Student: This site poses a mixed chemical problem. Its middle is greasy, built from leucine, isoleucine, valine, proline and methionine, but glutamate, aspartate and lysine sit around it. A binder has to cover the oily part without stranding its own polar groups there, and still satisfy the charges. The target is the bacterial UPF0434 protein PYK22_02866, and the binder is an antibody Fv.
Target sequence: MAISKELLEILVCPLCKTKVELKPDGSGLKCAQCKRVYPIRDDIPVMLIDEAQIEDDQPQVSSGTAS
Starting Fv, heavy and light variable domains: VH: QVQLQQSGPDVVRPGVSVKISCKGSGYNITDYGNHWVKQSHAKSLEWIGVIILKFDILKYNQKFKGKAAITVDKSSSTAYLELARLTSEDSAIYYCASQKILEAMEYWGQGTSVTVSS VL: DIVLTQSPATLSVTPGDSVSLSCRASQTLADYLHWYQQKSHESPRLLIKYASTLESGIPSRFSGSGSGTDFTLSINSVETEDFGMYFCQQLDFITSTFGAGTKLELK
How does the starting design meet the site, and how far can we trust the answer?

Tutor: Everything said here about structure or binding comes from a prediction model; none of it has been measured in a laboratory. H: marks the heavy chain, L: the light chain, and target residues are always called target. Numbers simply count along each chain, so they differ from standard antibody numbering.

In the starting model, H:Phe55 covers target Glu6, Leu7 and Ile10, with H:Leu102 also on Ile10. L:Phe93 sits against target Leu7, Leu11 and Pro45. L:Tyr32 lies on target Pro14, L:Asp31 forms a salt bridge with target Lys17, and L:Asp92 lies by target Met47 and Leu48.

Student: Round one takes two mutations in the second heavy-chain loop, CDR-H2: H:Phe55Ile+H:Leu58Lys. An aromatic ring becomes a branched aliphatic chain, and a leucine gains a charge. What happens?

Tutor: The pair is disfavored by the calculation, so the starting design remains the current lead. H:Ile55 still touches target Glu6 and Leu7 but loses Ile10, perhaps because it is smaller than phenylalanine. Position 58 only grazes target Ile44 before and after. Elsewhere, L:Asp92 loses target Met47. As the mutations come together, neither can be blamed alone.

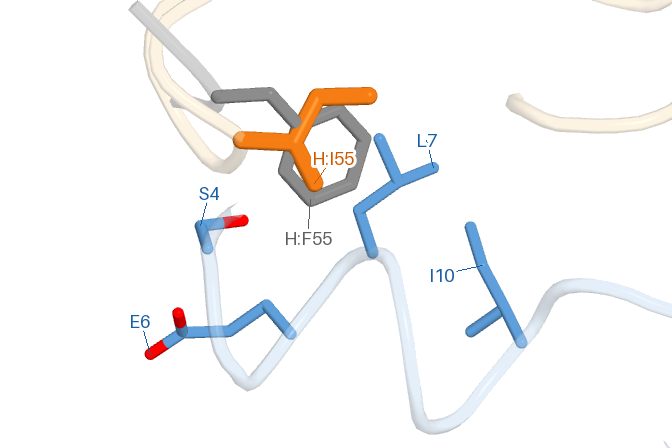
H:Phe55Ile near target Ser4, Glu6, Leu7 and Ile10, with the old side chain in gray, the new one in orange and the target in blue. In every panel, a dashed line is a polar contact in that particular model; the text follows the consensus of the predictions, so the two can differ.

Student: Round two moves to the first light-chain loop, CDR-L1, with L:Tyr32Phe. Only a hydroxyl goes. Does the model notice?

Tutor: It does: the mutant is less likely to bind, by the model, and the lead stands. Yet the ring stays on target Pro14, just as tyrosine's did. The recorded losses are elsewhere, where H:Lys59 leaves target Ile44 and L:Asp92 leaves target Met47. Nothing at position 32 itself accounts for the drop.

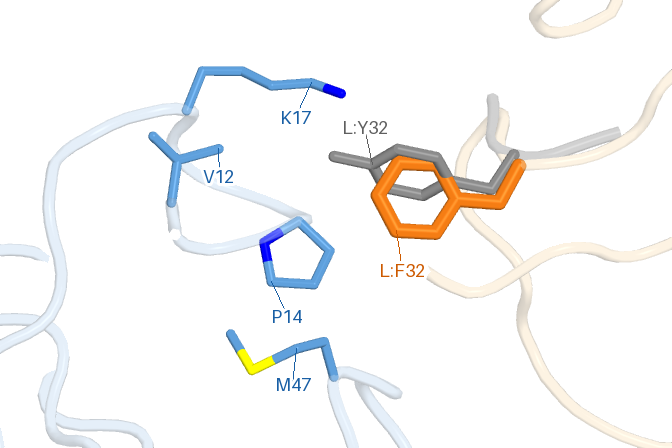
L:Tyr32Phe beside target Val12, Pro14, Lys17 and Met47.

Student: Round three tries the same position with a long, positively charged chain, L:Tyr32Arg. How does that fare?

Tutor: The calculation sees no real difference, and the current lead is kept. Arginine replaces tyrosine against target Pro14. The likely reason is that the hydrocarbon part of its chain can cover a proline about as well as a ring can.

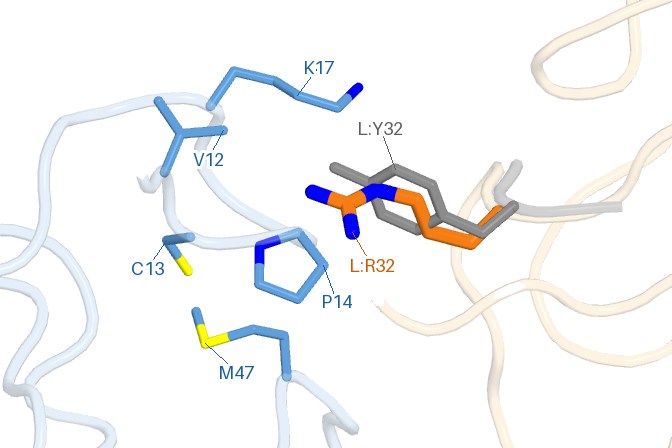
L:Tyr32Arg, drawn with target Val12, Cys13, Pro14, Lys17 and Met47.

Student: And a purely greasy, non-aromatic choice there? Round four is L:Tyr32Leu.

Tutor: About level again, by the model, so the mutation isn't carried forward. Leucine also rests on target Pro14, and H:Ile101 picks up a contact with target Ile10. In this version of the design, the proline seems to accept quite different side chains, presumably because any of them offers it some hydrocarbon surface.

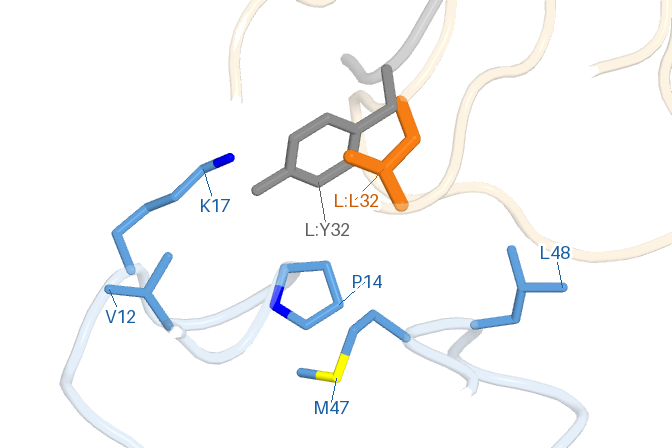
L:Tyr32Leu facing target Val12, Pro14, Lys17, Met47 and Leu48.

Student: Round five keeps that leucine swap and trims a neighbor in the same loop: L:Thr28Ala+L:Tyr32Leu. Does the smaller residue 28 change the verdict?

Tutor: No, the pair is neither favored nor disfavored, and the lead stays put. L:Thr28 starts with packing on target Ile49 and two hydrogen bonds to target Asp50, one of them from its backbone. L:Ala28 keeps only the backbone one, while L:Leu32 stays on target Pro14. Since the leucine alone was also neutral, the threonine side chain probably contributes little here.

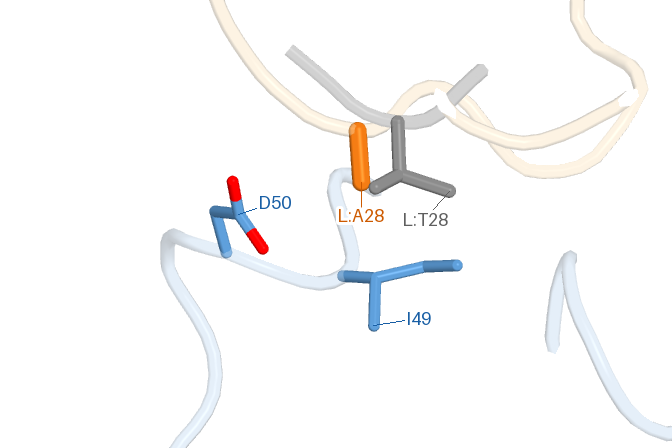
L:Thr28Ala near target Ile49 and Asp50.

Student: Round six spans both chains, with H:Leu102Phe in the third heavy-chain loop, CDR-H3, and methionine in CDR-L1: H:Leu102Phe+L:Tyr32Met. What does the model say?

Tutor: It rates the double mutant about equal to the current lead, which doesn't change. H:Phe102 keeps target Ile10 and adds Leu11, as a larger side chain might. L:Met32, though, only brushes target Pro14 and Lys17, and L:Ile94 gains target Pro45. The gains and losses may offset each other, but the pair can't be separated.

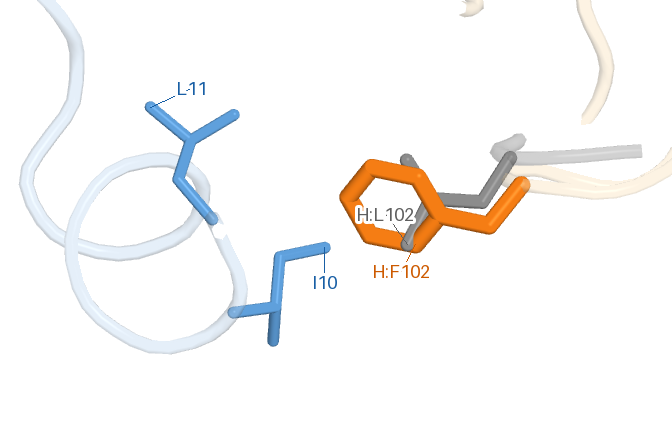
H:Leu102Phe against target Ile10 and Leu11.

Student: Round seven puts a charge at that heavy-chain position, with H:Leu102Lys alone. How does lysine do beside an isoleucine?

Tutor: It is favored by the calculation and becomes the current lead. H:Lys102 still packs on target Ile10, probably through the hydrocarbon stretch of its chain. That explains why the swap is tolerated, not why it gains. L:Ile94 picks up target Pro45, but H:Lys59 loses target Ile44, and L:Asp92 loses both Met47 and Leu48. The contacts leave the improvement unexplained.

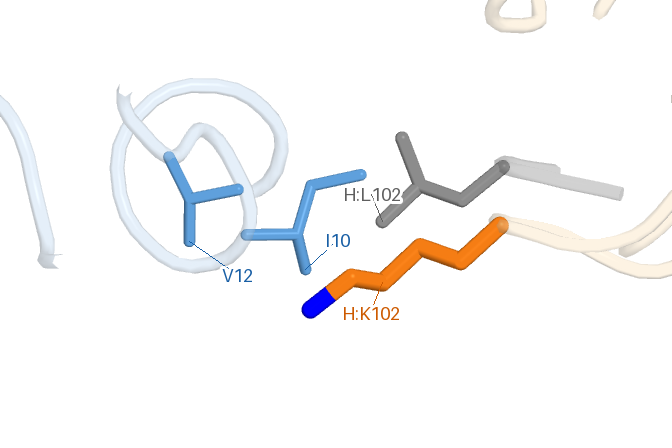
H:Leu102Lys next to target Ile10 and Val12.

Student: So later mutations are built on H:Lys102. Round eight turns to the third light-chain loop, CDR-L3, and cuts a ring down to a methyl group: L:Phe93Ala. The result?

Tutor: This one is disfavored by the calculation, and the H:Lys102 design remains the lead. In that model the phenylalanine packs on target Leu11, which alanine barely reaches. A methyl group is likely too small to fill the space that the ring leaves.

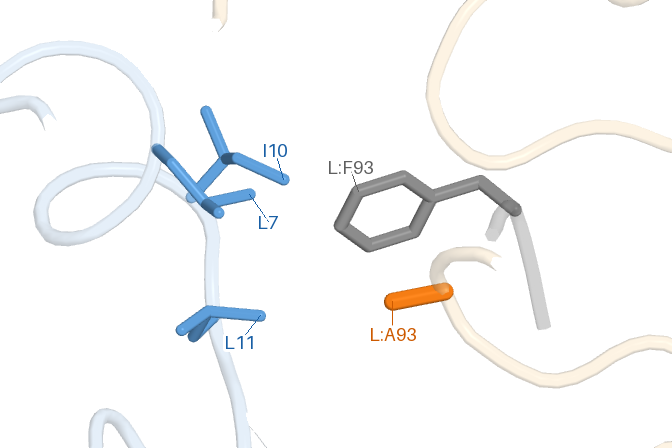
L:Phe93Ala by target Leu7, Ile10 and Leu11.

Student: Round nine makes two changes in the same loop, L:Gln90Met+L:Asp92Ile. Both swap a polar side chain for a greasy one. Does that help or hurt?

Tutor: It helps: the double mutant is more likely to bind, by the model, and is the new current lead. L:Asp92 was only grazing target Met47, whereas L:Ile92 packs on Pro14, Met47 and Leu48. A greasy side chain plausibly suits that patch better than a charged one. Position 90 hardly touches target Leu48 either way, but without single mutants the credit is shared.

Elsewhere, H:Lys59 regains target Ile44, L:Tyr32 adds Lys17 and L:Phe93 adds Pro45. In exchange, H:Ile57 loses target Ile44, and hydrogen bonds from L:Gln27 to Glu51 and from L:Thr28 to Asp50 disappear.

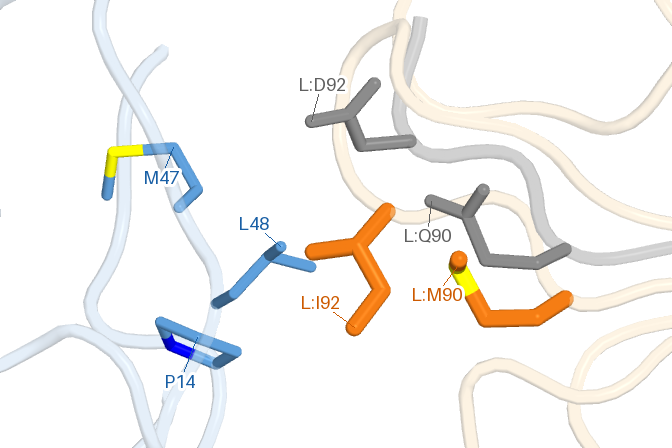
L:Gln90Met and L:Asp92Ile around target Pro14, Met47 and Leu48.

Student: Round ten repeats an earlier mutation, L:Tyr32Leu, now on this new lead. Does the changed background matter?

Tutor: Apparently so, because this time the swap is disfavored, and tyrosine stays. In the new lead, L:Tyr32 packs on both target Pro14 and Lys17, while leucine holds only the proline. The smaller side chain may simply have less surface to offer. L:Phe93 also loses target Met47.

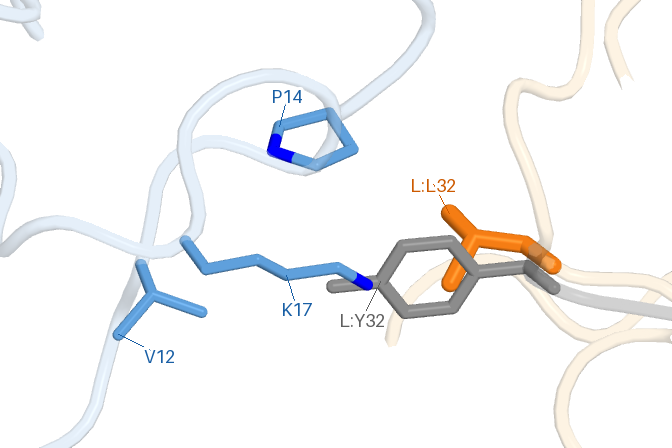
L:Tyr32Leu in the newer lead, with target Val12, Pro14 and Lys17.

Student: Round eleven returns to CDR-H2 with H:Phe55Asn+H:Ile57Phe. One position loses its ring and becomes polar, and another nearby gains a ring. Can they trade places?

Tutor: Not according to the model, which strongly disfavors the pair, so the lead is unchanged. H:Asn55 does find polar partners: its backbone hydrogen-bonds to target Ser4, and its side chain to the backbone of target Glu6. It still packs on Glu6 but gives up Leu7 and Ile10. H:Phe57 packs on target Leu7, which isoleucine only grazed, but loses its light touch on Ile44.

A small polar group is probably a poor substitute for a ring on greasy residues, though the two mutations aren't separated. Farther off, L:Gln27 regains its bond to target Glu51 and L:Phe93 loses Pro45.

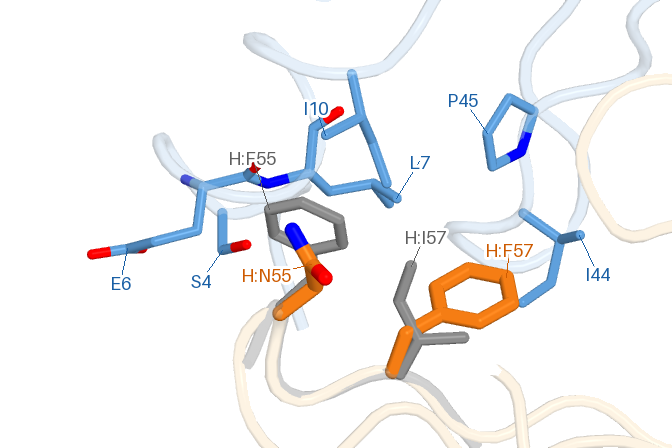
H:Phe55Asn and H:Ile57Phe, the old binder laid onto the new pose, near target Ser4, Glu6, Leu7, Ile10, Ile44 and Pro45.

Student: Round twelve goes to the first heavy-chain loop, CDR-H1, for another loss of a hydroxyl: H:Tyr32Phe. Any effect?

Tutor: None worth acting on; the model calls it even, and the lead is retained. Neither tyrosine nor phenylalanine has a steady contact with the target here, which fits the flat result.

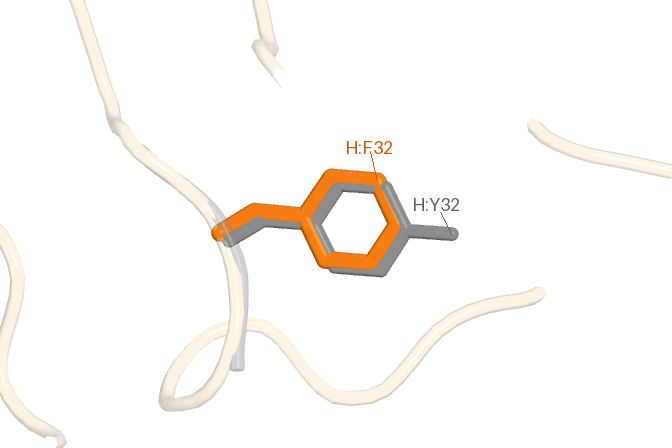
H:Tyr32Phe, with no target residue close enough to be drawn.

Student: Round thirteen tests H:Phe55Met by itself. Methionine is long, flexible and greasy. Is that enough?

Tutor: By the model it is less likely to bind, so phenylalanine is kept. H:Met55 holds target Leu7 and Ile10 but drops Glu6. Isoleucine, asparagine and methionine have now all fared worse here, though the first two came with partners. The shared feature is a missing aromatic ring, which may be what the site rewards.

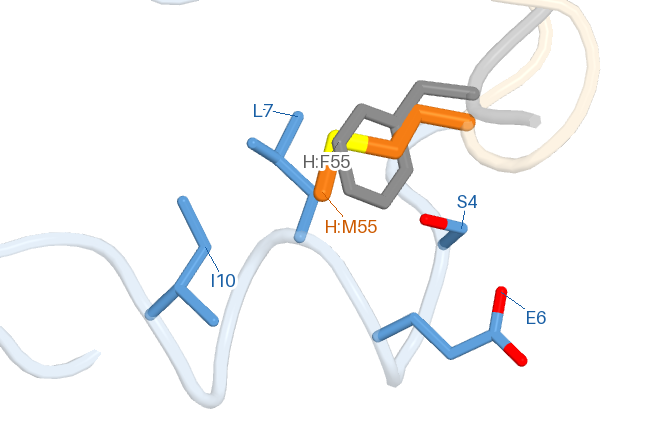
H:Phe55Met over target Ser4, Glu6, Leu7 and Ile10.

Student: Round fourteen alters two residues that arrived with earlier leads: H:Lys102Ile+L:Ile92Tyr. One becomes greasier, the other larger and more polar. Where does that land?

Tutor: The combination is disfavored by the calculation, and the lead keeps both of its residues. H:Ile102 still packs on target Ile10. The L:Tyr92 side chain gains a hydrogen bond to the backbone of target Val12 and stays on Pro14 and Met47, but loses Leu48. L:Ile94 gains target Ile44. The lost Leu48 contact may matter, but the pairing hides which mutation costs more.

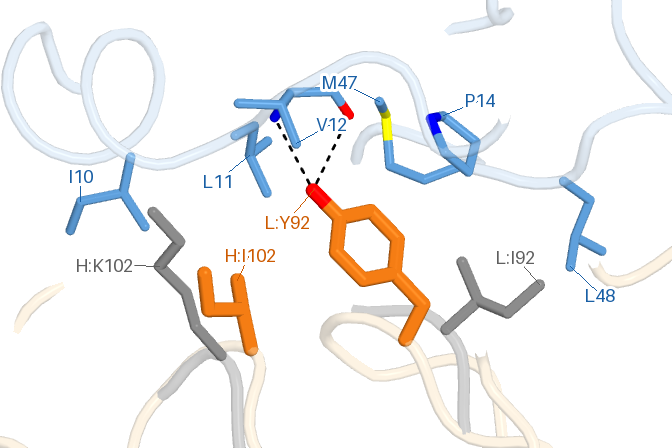
H:Lys102Ile and L:Ile92Tyr among target Ile10, Leu11, Val12, Pro14, Met47 and Leu48.

Student: Round fifteen is a very small trim in CDR-L3, L:Ile94Val. Can one carbon matter?

Tutor: In the prediction it can: valine is favored, and this design becomes the current lead. The contacts don't say why, since both side chains just graze target Ile44.

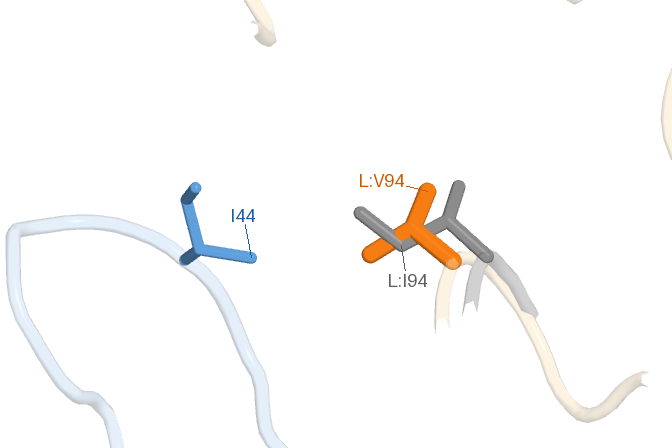
L:Ile94Val close to target Ile44.

Student: Round sixteen builds on that with L:Tyr32Lys+L:Ile92Phe, putting a positive chain in CDR-L1 and a ring in CDR-L3. What is the verdict?

Tutor: Strongly disfavored, so neither mutation is carried forward. L:Tyr32 packs on target Pro14 and Lys17 and hydrogen-bonds to that lysine; L:Lys32 keeps only the proline. L:Phe92 actually touches more than isoleucine did, reaching target Pro14 and Ile49 as well as Met47 and Leu48.

L:Ala30 also gains target Leu15, while L:Ile2 loses Leu48. Losing the tyrosine's hold on Lys17 could be part of the cost, but the pair can't be untangled.

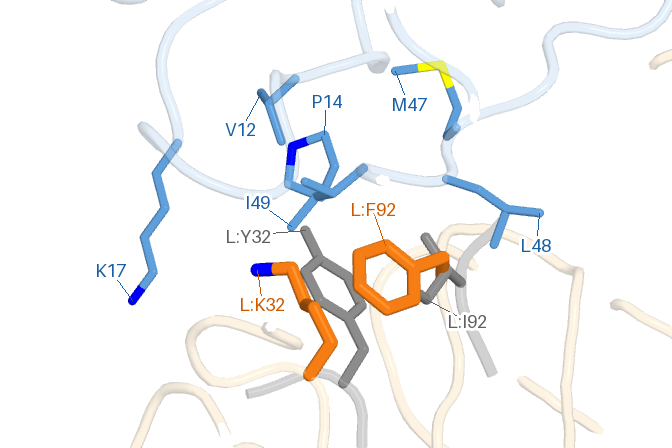
L:Tyr32Lys and L:Ile92Phe near target Val12, Pro14, Lys17, Met47, Leu48 and Ile49.

Student: Round seventeen revisits the CDR-L3 phenylalanine with a bulkier replacement than alanine: L:Phe93Ile. Is a branched aliphatic chain sufficient?

Tutor: The model says no, and by a wide margin; the lead stays as it is. L:Phe93 packs on target Leu7, Leu11, Pro45 and Met47. Isoleucine merely grazes Leu7, Ile10 and Leu11, probably because it is too small to span the same surface. L:Thr95 also loses target Leu48, although the backbone of L:Thr28 gains a hydrogen bond to Asp50.

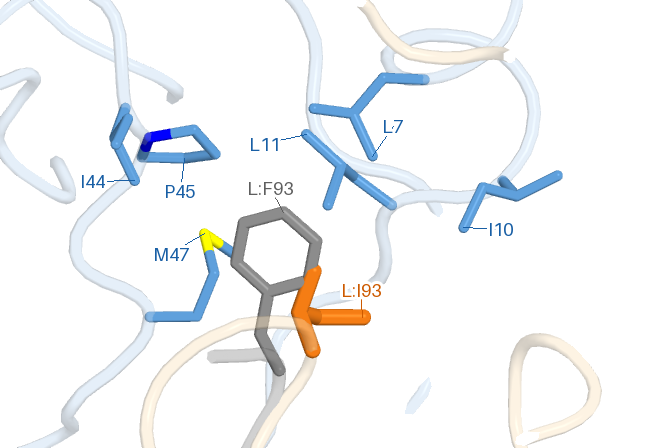
L:Phe93Ile amid target Leu7, Ile10, Leu11, Ile44, Pro45 and Met47.

Student: Round eighteen is H:Asn28Thr, back in CDR-H1. What does it do?

Tutor: The prediction is essentially unmoved, and the lead keeps its asparagine. Neither residue makes steady contact with the target, so little change is unsurprising.

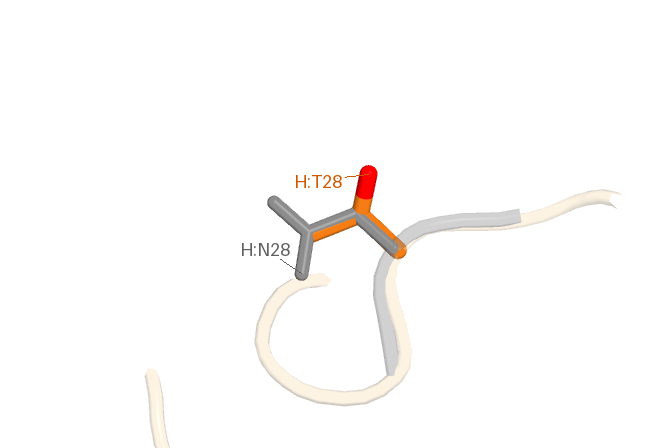
H:Asn28Thr, with no target residue near enough to be drawn.

Student: Which design comes out on top, then, and how does it compare with the start?

Tutor: The best is the round fifteen design, which carries H:Leu102Lys, L:Gln90Met, L:Asp92Ile and L:Ile94Val. It is strongly favored over the starting design, and the model is confident of the predicted interface.
Final Fv, heavy and light variable domains: VH: QVQLQQSGPDVVRPGVSVKISCKGSGYNITDYGNHWVKQSHAKSLEWIGVIILKFDILKYNQKFKGKAAITVDKSSSTAYLELARLTSEDSAIYYCASQKIKEAMEYWGQGTSVTVSS VL: DIVLTQSPATLSVTPGDSVSLSCRASQTLADYLHWYQQKSHESPRLLIKYASTLESGIPSRFSGSGSGTDFTLSINSVETEDFGMYFCQMLIFVTSTFGAGTKLELK

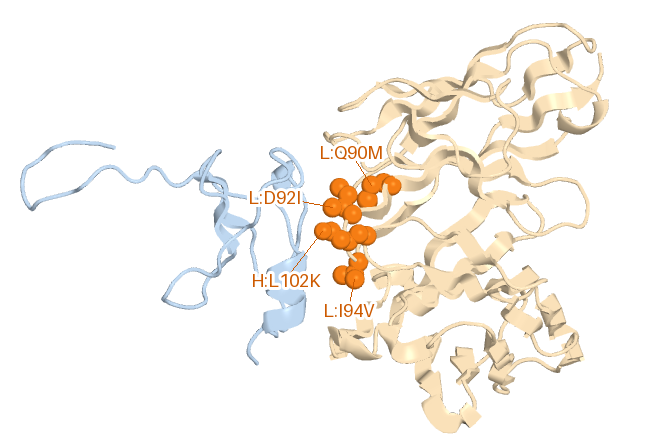
The whole final complex, with the target in pale blue, the binder in pale orange and the side chains that differ from the start as orange spheres.

Student: What does this target want from a binder?

Tutor: The predictions favor large aromatic side chains at two anchors. H:Phe55 covers target Glu6, Leu7 and Ile10, and L:Phe93 covers Leu7, Leu11, Pro45 and Met47. Every replacement tried at either place scores worse, so small, polar or merely aliphatic substitutes there are best avoided.

At L:92, beside target Met47 and Leu48, they favor a compact greasy residue. Isoleucine arrived with L:Gln90Met, and the tyrosine and phenylalanine swaps also had partners, so that lesson is tentative. At H:102, lysine beats leucine on its own; in the final model it packs on target Ile10 and its side chain hydrogen-bonds to that residue's backbone.

L:Tyr32 depends on context. Arginine and leucine match it in the starting design, but once it engages target Lys17, leucine does worse, so the predictions favor keeping the tyrosine. L:Asp31 pairs its negative charge with the same lysine, a sensible match that no round tests. L:Val94 is favored for reasons the contacts don't show. Finally, H:28 and H:32 touch nothing steadily, and changing them is predicted to gain little.